Researcher: The target is a bacterial glyoxalase-like domain-containing protein, and the site is a stretch of strands with loops around it. The binder is a helical minibinder of 82 residues.

Target sequence: MANAVTQFQILSKDPERTAKFYSHLFWSIDSNNALGYRQIRTGSKDGIQGGIWPAPPQAPNFVQLFVSVQNVKEAIQSAEKLGARVIIPATVLPEGDEMAVLLDPEGMSFAIWGSRQN

Starting binder: MTKLEMIKQLRLVLEVLDNTPGPAVYAPSLLYFVPDYVREVSPRLDKFLAEFAKELFAAEDPKKVIRKYLKKLDKIEKEENN

Predicted starting complex, target first:
């Protein structure tokens, strides 16, 4: 099975200015959701969707990518053998899927998620 | 999902963040998965989430905010069990 990047989340030190920039250039921004976060609507069914969040004071601007996997716990084991570190362990999500966050050996953060396996 | 089941899932999310280094950096990765239908399950939990996120991202000490809201969840759960 392929491991698609399924979403991106922009962490911005100035999320209002970031949202304004991209809404004038490319996208619609919709904050009508339970958390009130800035949801990006690209206007296309092709590709991926995303969001804009505030970066905490000490963090840089960055983009978190999310990779779909068949089995989160197996993907964690494989990543650790290749030198990754687990930051958020396998966590059951409210809808029954799982996710985790890791750092690759160079310190780049990436998220994985997928259907929960028994 | 029932209101009590949602509370348990939100507690799990907050507990994971409490044990995460730099939790405000990684909170969006977890919070994104909280479903929009929480608004329909409980207006109280919807307000709880909105306030938590606002305080968390502005905080100098994110873990203090996380622990404050874990206590608020305990109170919400206790009231729902009565």
């Amino acid at each position: 099975m392929a491991n698609a990047v399924t979403q991106f989340q922009i962490l911005s030190k100035d999320p209002e200015r970031t949202a304004k920039f991209y809404s004038h250039l490319f996208w619609s921004i919709d904050s009508n959701n339970a958390l009130g976060y800035r949801q990006i609507r690209t206007g296309s069914k092709d590709g991926i969707q995303g969001g804009i969040w505030p970066a905490p004071p000490q963090a840089p601007n960055f983009v978190q990518l999310f990779v779909s996997v068949q089995n989160v716990k197996e993907a964690i084991q494989s990543a650790e053998k290749l030198g990754a570190r687990v930051i958020i362990p396998a966590t059951v999500l409210p809808e029954g899927d799982e996710m985790a966050v890791l750092l690759d050996p160079e310190g780049m953060s990436f998220a994985i998620w997928g259907s929960r396996q028994n | 999902m029932t209101k009590l089941e949602m509370i348990k899932q939100l507690r799990l999310v907050l507990e994971v963040l409490d044990n995460t280094p730099g939790p405000a950096v990684y909170a969006p990765s977890l919070l994104y998965f909280v479903p929009d239908y929480v608004r329909e399950v409980s207006p109280r939990l919807d307000k709880f989430l909105a306030e938590f996120a606002k305080e968390l991202f502005a905080a100098e000490d994110p873990k203090k905010v996380i622990r404050k809201y874990l206590k608020k969840l305990d109170k919400i759960e206790k009231e729902e069990n009565n």

How do they fit together?

Modeller: All structures and binding outcomes here are computed predictions, and none comes from an assay. The binder's helix 2 lies across the target's strands, meeting Trp53, Phe66 and Met99. Helix 1 reaches target Thr91 and Pro94, and helix 3 reaches target Leu35, Trp53 and Pro54. Each step mutates the template, meaning the best design so far, and is compared with it.

Researcher: What happens with L12A, A24G and R39L?

Modeller: The calculation strongly disfavors them. Shortening Leu12 in helix 1 loses target Thr91, and Gly24 in helix 2 only grazes target Pro56. Further along helix 2, Leu39 gives up arginine's hydrogen bond to target Asn32 and its packing against Asn33 and Ala34. Binder Asp36 also leaves that loop. Any of these losses could contribute.

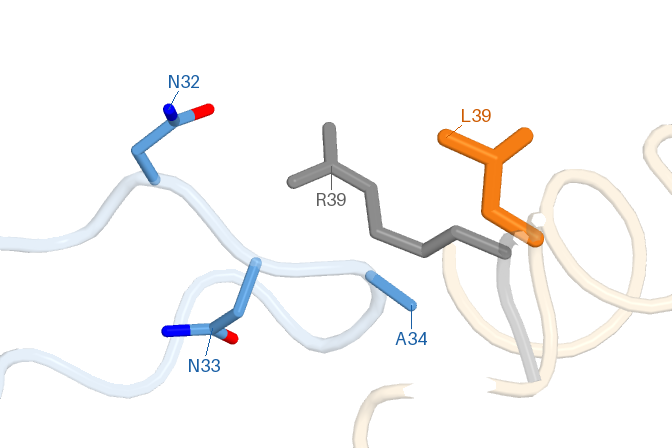
R39L beside target Asn32, Asn33 and Ala34, with the old side chain gray, the new one orange and target residues blue. Only one of the repeated predictions is pictured each time, with dashes for its possible hydrogen bonds; the discussion ignores those that don't recur across predictions.

Researcher: What about L31K with A50G?

Modeller: That pair is strongly disfavored, and the binder cannot be placed reliably. Leu31 in helix 2 normally rests against target Leu35 and Trp53, a greasy patch that probably suits a charge poorly. Ala50 only brushes target Ala34, but glycine could loosen helix 3.

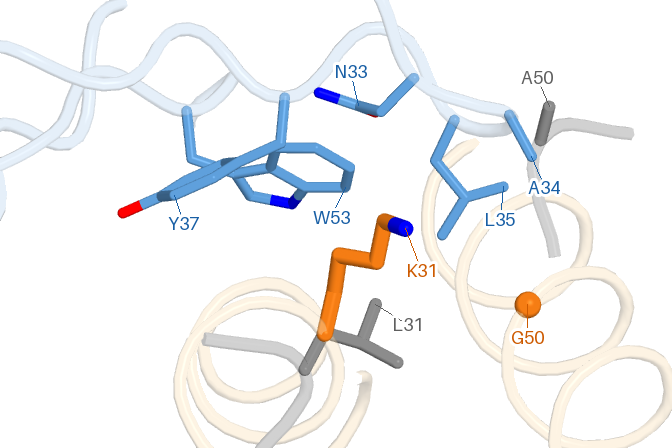
L31K and A50G near target Ala34, Leu35 and Trp53.

Researcher: And D46N, L49F and F57N, all in helix 3?

Modeller: They are disfavored by a wide margin, with no dependable model of the complex. In the template, Asp46 skims target Ala34, Leu49 meets target Leu35, and Phe57 covers target Trp53 and Pro54. A small, polar asparagine plausibly cannot replace that ring, though its effect is not isolated.

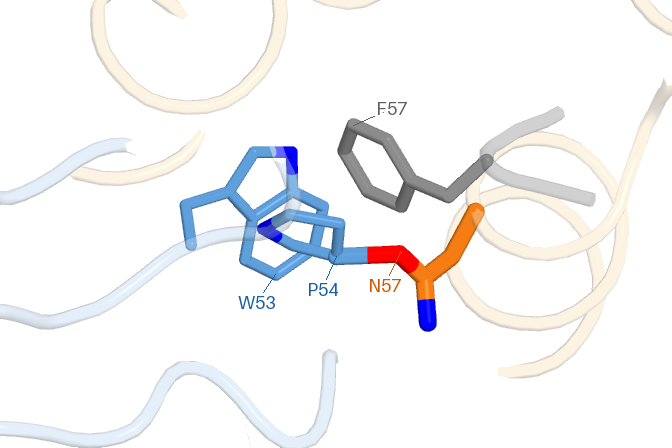
F57N beside target Trp53 and Pro54.

Researcher: How do Q9M and E15K in helix 1 fare?

Modeller: The calculation favors them, and both enter the template. Met9 lies against target Pro94 as glutamine does, while position 15 has no lasting target contact with either charge. Binder Phe33 gains target Asp97, and binder Tyr32 loses target Tyr37. These shifts do not clearly explain the gain.

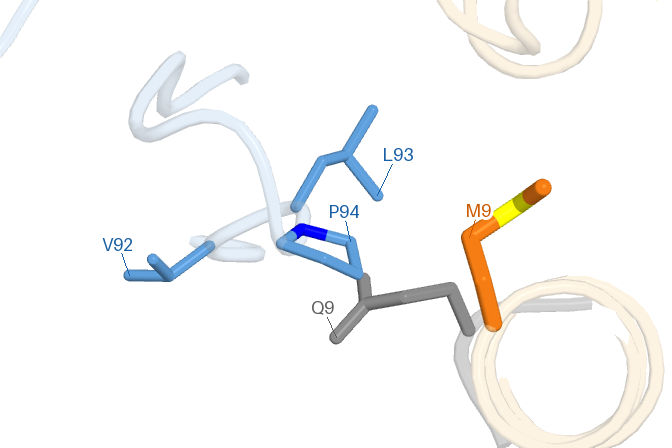
Q9M beside target Val92, Leu93 and Pro94.

Researcher: What comes of K8E, G22E and L31F?

Modeller: They are neither favored nor disfavored, so the template stays. Position 8 in helix 1 and loop position 22 remain off the target. Phe31 keeps leucine's partners, target Leu35 and Trp53, suggesting room for another hydrophobic side chain. Elsewhere, binder Tyr32 gains target Phe66, binder Tyr26 loses target Ile88, and binder Asp36 loses its loop contacts.

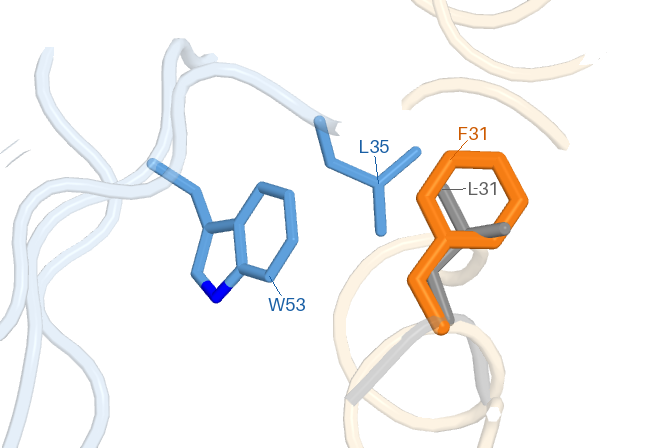
L31F beside target Leu35 and Trp53.

Researcher: What about Y26W with A50G?

Modeller: This step is heavily disfavored, leaving the binder's placement uncertain. The template's Tyr26, in helix 2, sits on target Ile87, Ile88 and Val101. Either the larger ring or a more flexible helix 3 could be responsible. A50G also appears in an earlier disfavored pair, which casts some suspicion on the glycine.

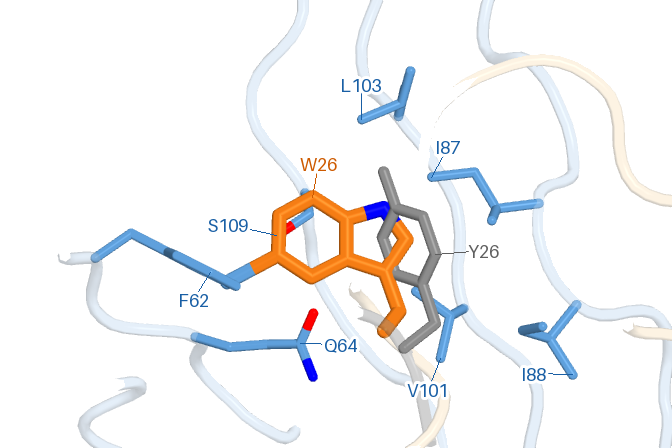
Y26W among target Phe62, Ile87, Ile88 and Val101.

Researcher: And L30V, L31D and R39Q?

Modeller: The calculation strongly disfavors these helix 2 mutations and settles on no trustworthy arrangement. In the template, Leu30 touches target Met99, and Arg39 hydrogen-bonds to target Asn32. Asp31 would bring a charge to target Leu35 and Trp53, as lysine would. That fits a hydrophobic preference at position 31, although neither charge is tried alone.

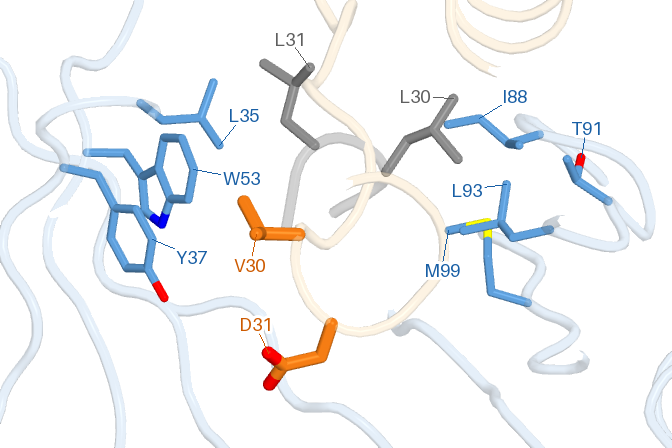
L31D and L30V, laid onto the earlier design's pose, near target Leu35, Trp53 and Met99.

Researcher: Suppose L30V comes with P28L instead?

Modeller: That too is strongly disfavored, and the new contacts cannot be read reliably. Pro28 in helix 2 normally nestles against target Leu11 and Trp53. Leucine changes both its shape and its backbone constraint, while valine at 30 is shorter than leucine and less suited to a helix. Either could disturb the fit.

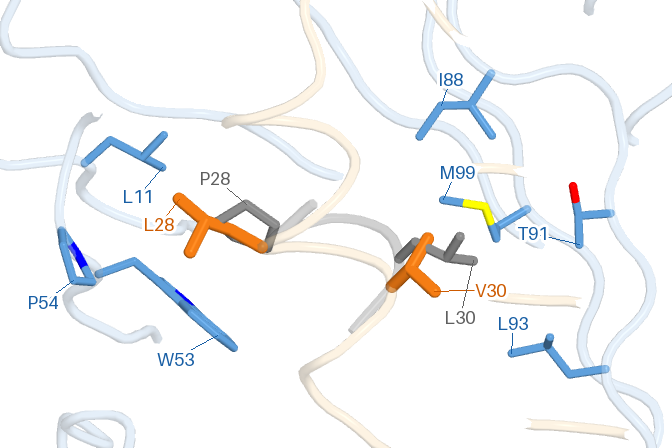
L30V and P28L, overlaid on the earlier design's pose, near target Leu11, Trp53 and Met99.

Researcher: How about M9L, A24W and F33Y?

Modeller: They are sharply disfavored, with no convincing bound structure. The template's Phe33, in helix 2, sits among target Phe66, Leu93, Asp97, Met99 and Trp113, a mostly nonpolar pocket where a hydroxyl may be costly to bury. Trp24 might also crowd target Pro56, and Leu9 might fit differently against target Pro94.

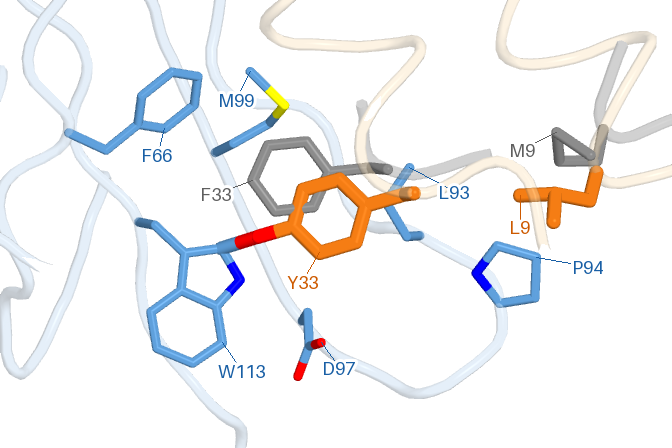
F33Y and M9L near target Phe66, Pro94, Met99 and Trp113.

Researcher: What do R39K and L49Y do?

Modeller: The calculation disfavors them strongly and leaves the binding position unresolved. Lysine keeps Arg39's charge but may miss its hydrogen bond to target Asn32. Tyrosine may be too bulky for Leu49's place against target Leu35. This step cannot separate the two.

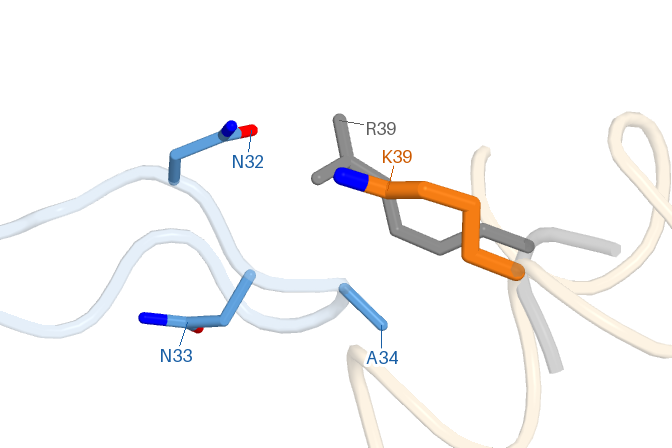
R39K, laid onto the earlier design's pose, beside target Asn32, Asn33 and Ala34.

Researcher: And Y26W, P35M and Y37P?

Modeller: These helix 2 mutations are favored, and all join the template. Trp26 keeps target Ile87, Ile88 and Val101 and adds Phe62 and Ser109, so the larger ring can fit. Where Pro35 has no stable contact, Met35 reaches target Asn33, Tyr37 and Trp53. Binder position 37 trades a hydrogen bond to target Glu95 for packing against target Pro94. Binder Leu30 regains target Ile88 and Thr91, though binder Met1, Leu12 and Ser29 lose contacts. Broader hydrophobic coverage probably helps, but the credit belongs to the set.

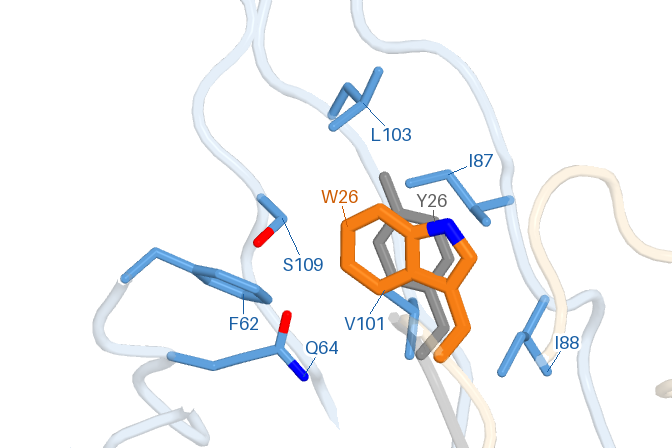
Y26W among target Phe62, Ile87, Ile88, Val101 and Ser109.

Researcher: What does R39M do alone?

Modeller: The calculation has no real preference, so arginine stays. Met39 loses the hydrogen bond to the backbone of target Asn32, while binder Ser29 picks up target Phe66 and binder Tyr32 picks up target Gln9. The bond seems dispensable here, or those gains offset it.

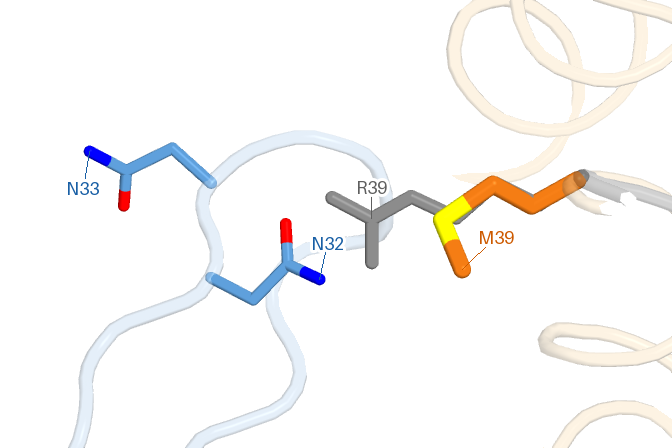
R39M beside target Asn32 and Asn33.

Researcher: What about M9V, F33S and L49F?

Modeller: They are disfavored. Ser33 retains target Leu93 but loses Phe66, Met99 and Trp113, probably leaving the pocket underfilled. Val9 still meets target Pro94, but Phe49 hardly reaches target Leu35, so the cost may be shared.

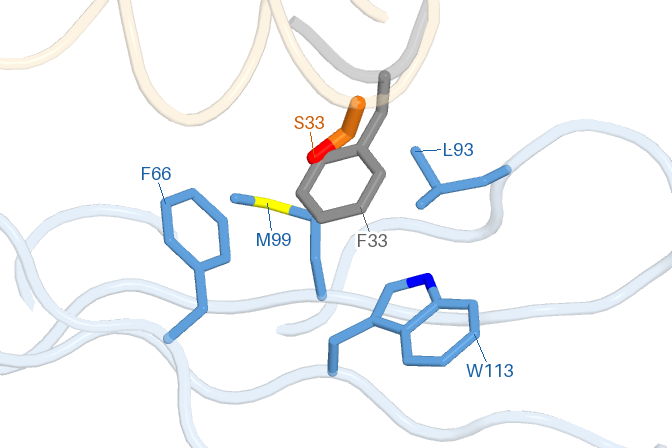
F33S among target Phe66, Leu93, Met99 and Trp113.

Researcher: And L49E by itself?

Modeller: The calculation disfavors it. Glu49 still lies against target Leu35, so the likely problem is a carboxylate on a nonpolar surface. Nearby, binder Met35 loses target Asn33, and binder Arg39 loses its bond to target Asn32.

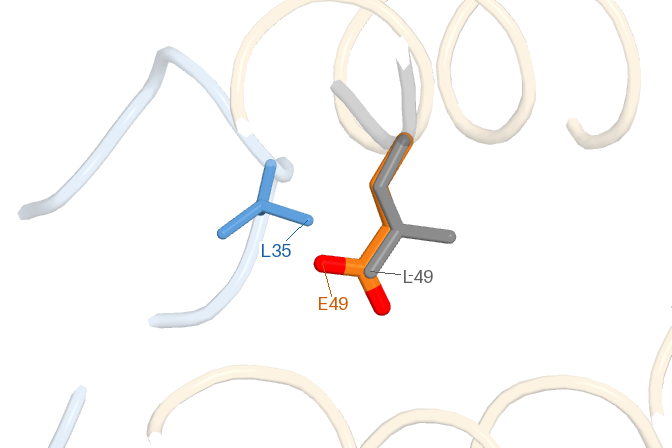
L49E beside target Leu35.

Researcher: How does R39K fare alone?

Modeller: It comes out about level and is not kept. Lys39 drops the bond to target Asn32, with some repacking along helix 2. This echoes R39M and points toward L49Y as the trouble in the earlier pair, although the template has since changed.

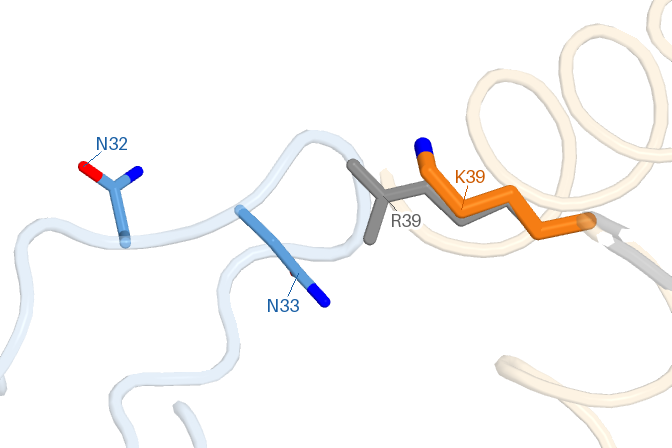
R39K beside target Asn32 and Asn33.

Researcher: What about M9Q, restoring the starting residue?

Modeller: It is favored and enters the template. Binder Gln9 keeps target Pro94, adds Leu93 and hydrogen-bonds to the backbone of Val92. Binder Leu12 regains target Thr91 and binder Met35 gains target Leu35, while binder Leu31 loses target Trp53. The amide's bond plausibly explains the gain. It is absent from the starting model, so glutamine's value may depend on its surroundings, and the earlier gain with Q9M need not come from methionine.

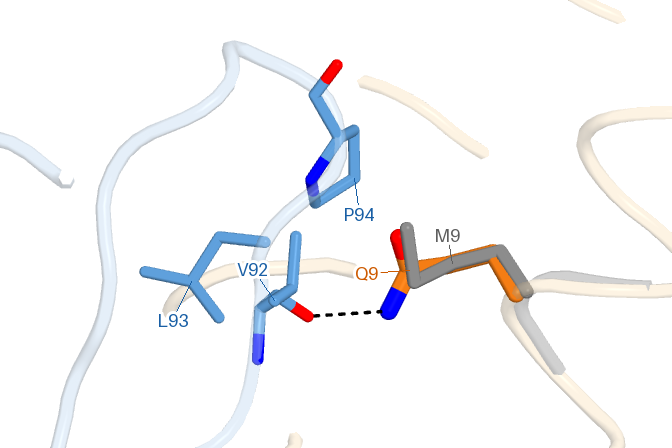
M9Q beside target Val92, Leu93 and Pro94.

Researcher: And L12V, A24V and F33Q?

Modeller: The calculation strongly disfavors them. Gln33, like serine, holds only target Leu93 in the pocket, again suggesting a need for the nonpolar ring. Val24 keeps target Pro56, but Val12 scarcely meets target Thr91 and binder Met35 loses target Trp53, so position 33 may not act alone.

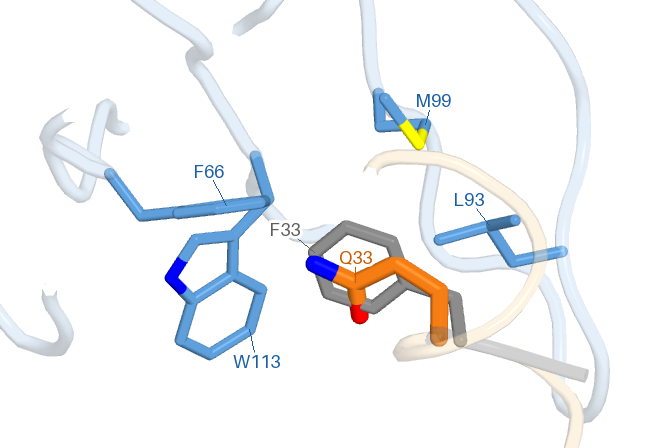
F33Q among target Phe66, Leu93, Met99 and Trp113.

Researcher: Which design is best overall?

Modeller: The template after M9Q, which the calculation favors far above the start, with a confidently predicted interface. It carries E15K, Y26W, P35M and Y37P.

Final binder: MTKLEMIKQLRLVLKVLDNTPGPAVWAPSLLYFVMDPVREVSPRLDKFLAEFAKELFAAEDPKKVIRKYLKKLDKIEKEENN

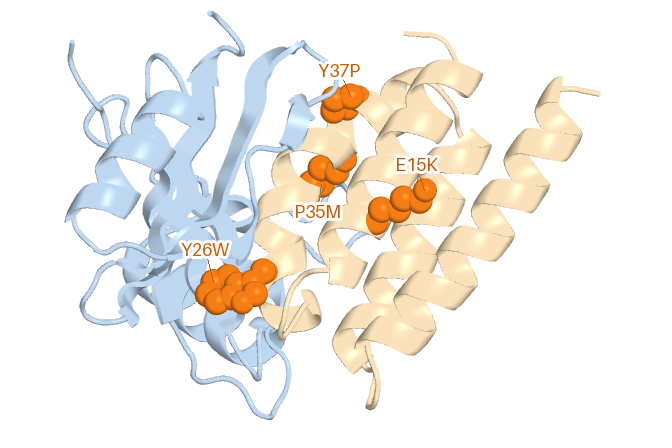
The whole final complex, with the target pale blue, the binder pale orange and side chains that differ from the start as orange spheres.

Researcher: What does this target want from a binder?

Modeller: The predictions favor a largely hydrophobic helix 2 spread over the strands. That means phenylalanine at 33 for the pocket around target Phe66 and Trp113, leucine or phenylalanine at 31 against target Leu35, and binder Trp26, Met35 and Pro37 as a group. Binder Pro28, Leu30 and Phe57 look worth keeping, though that evidence comes from combined mutations.

At the edges, they favor leucine at 49 against target Leu35 and, in the final setting, glutamine at 9 to bond with the backbone of target Val92. Position 39 is more forgiving, accepting methionine or lysine in a later template.

They disfavor glutamate at 49, as well as combinations that put a charge at 31, a polar group at 33, an aromatic ring at 49, a shorter side chain at 12 or glycine at 50.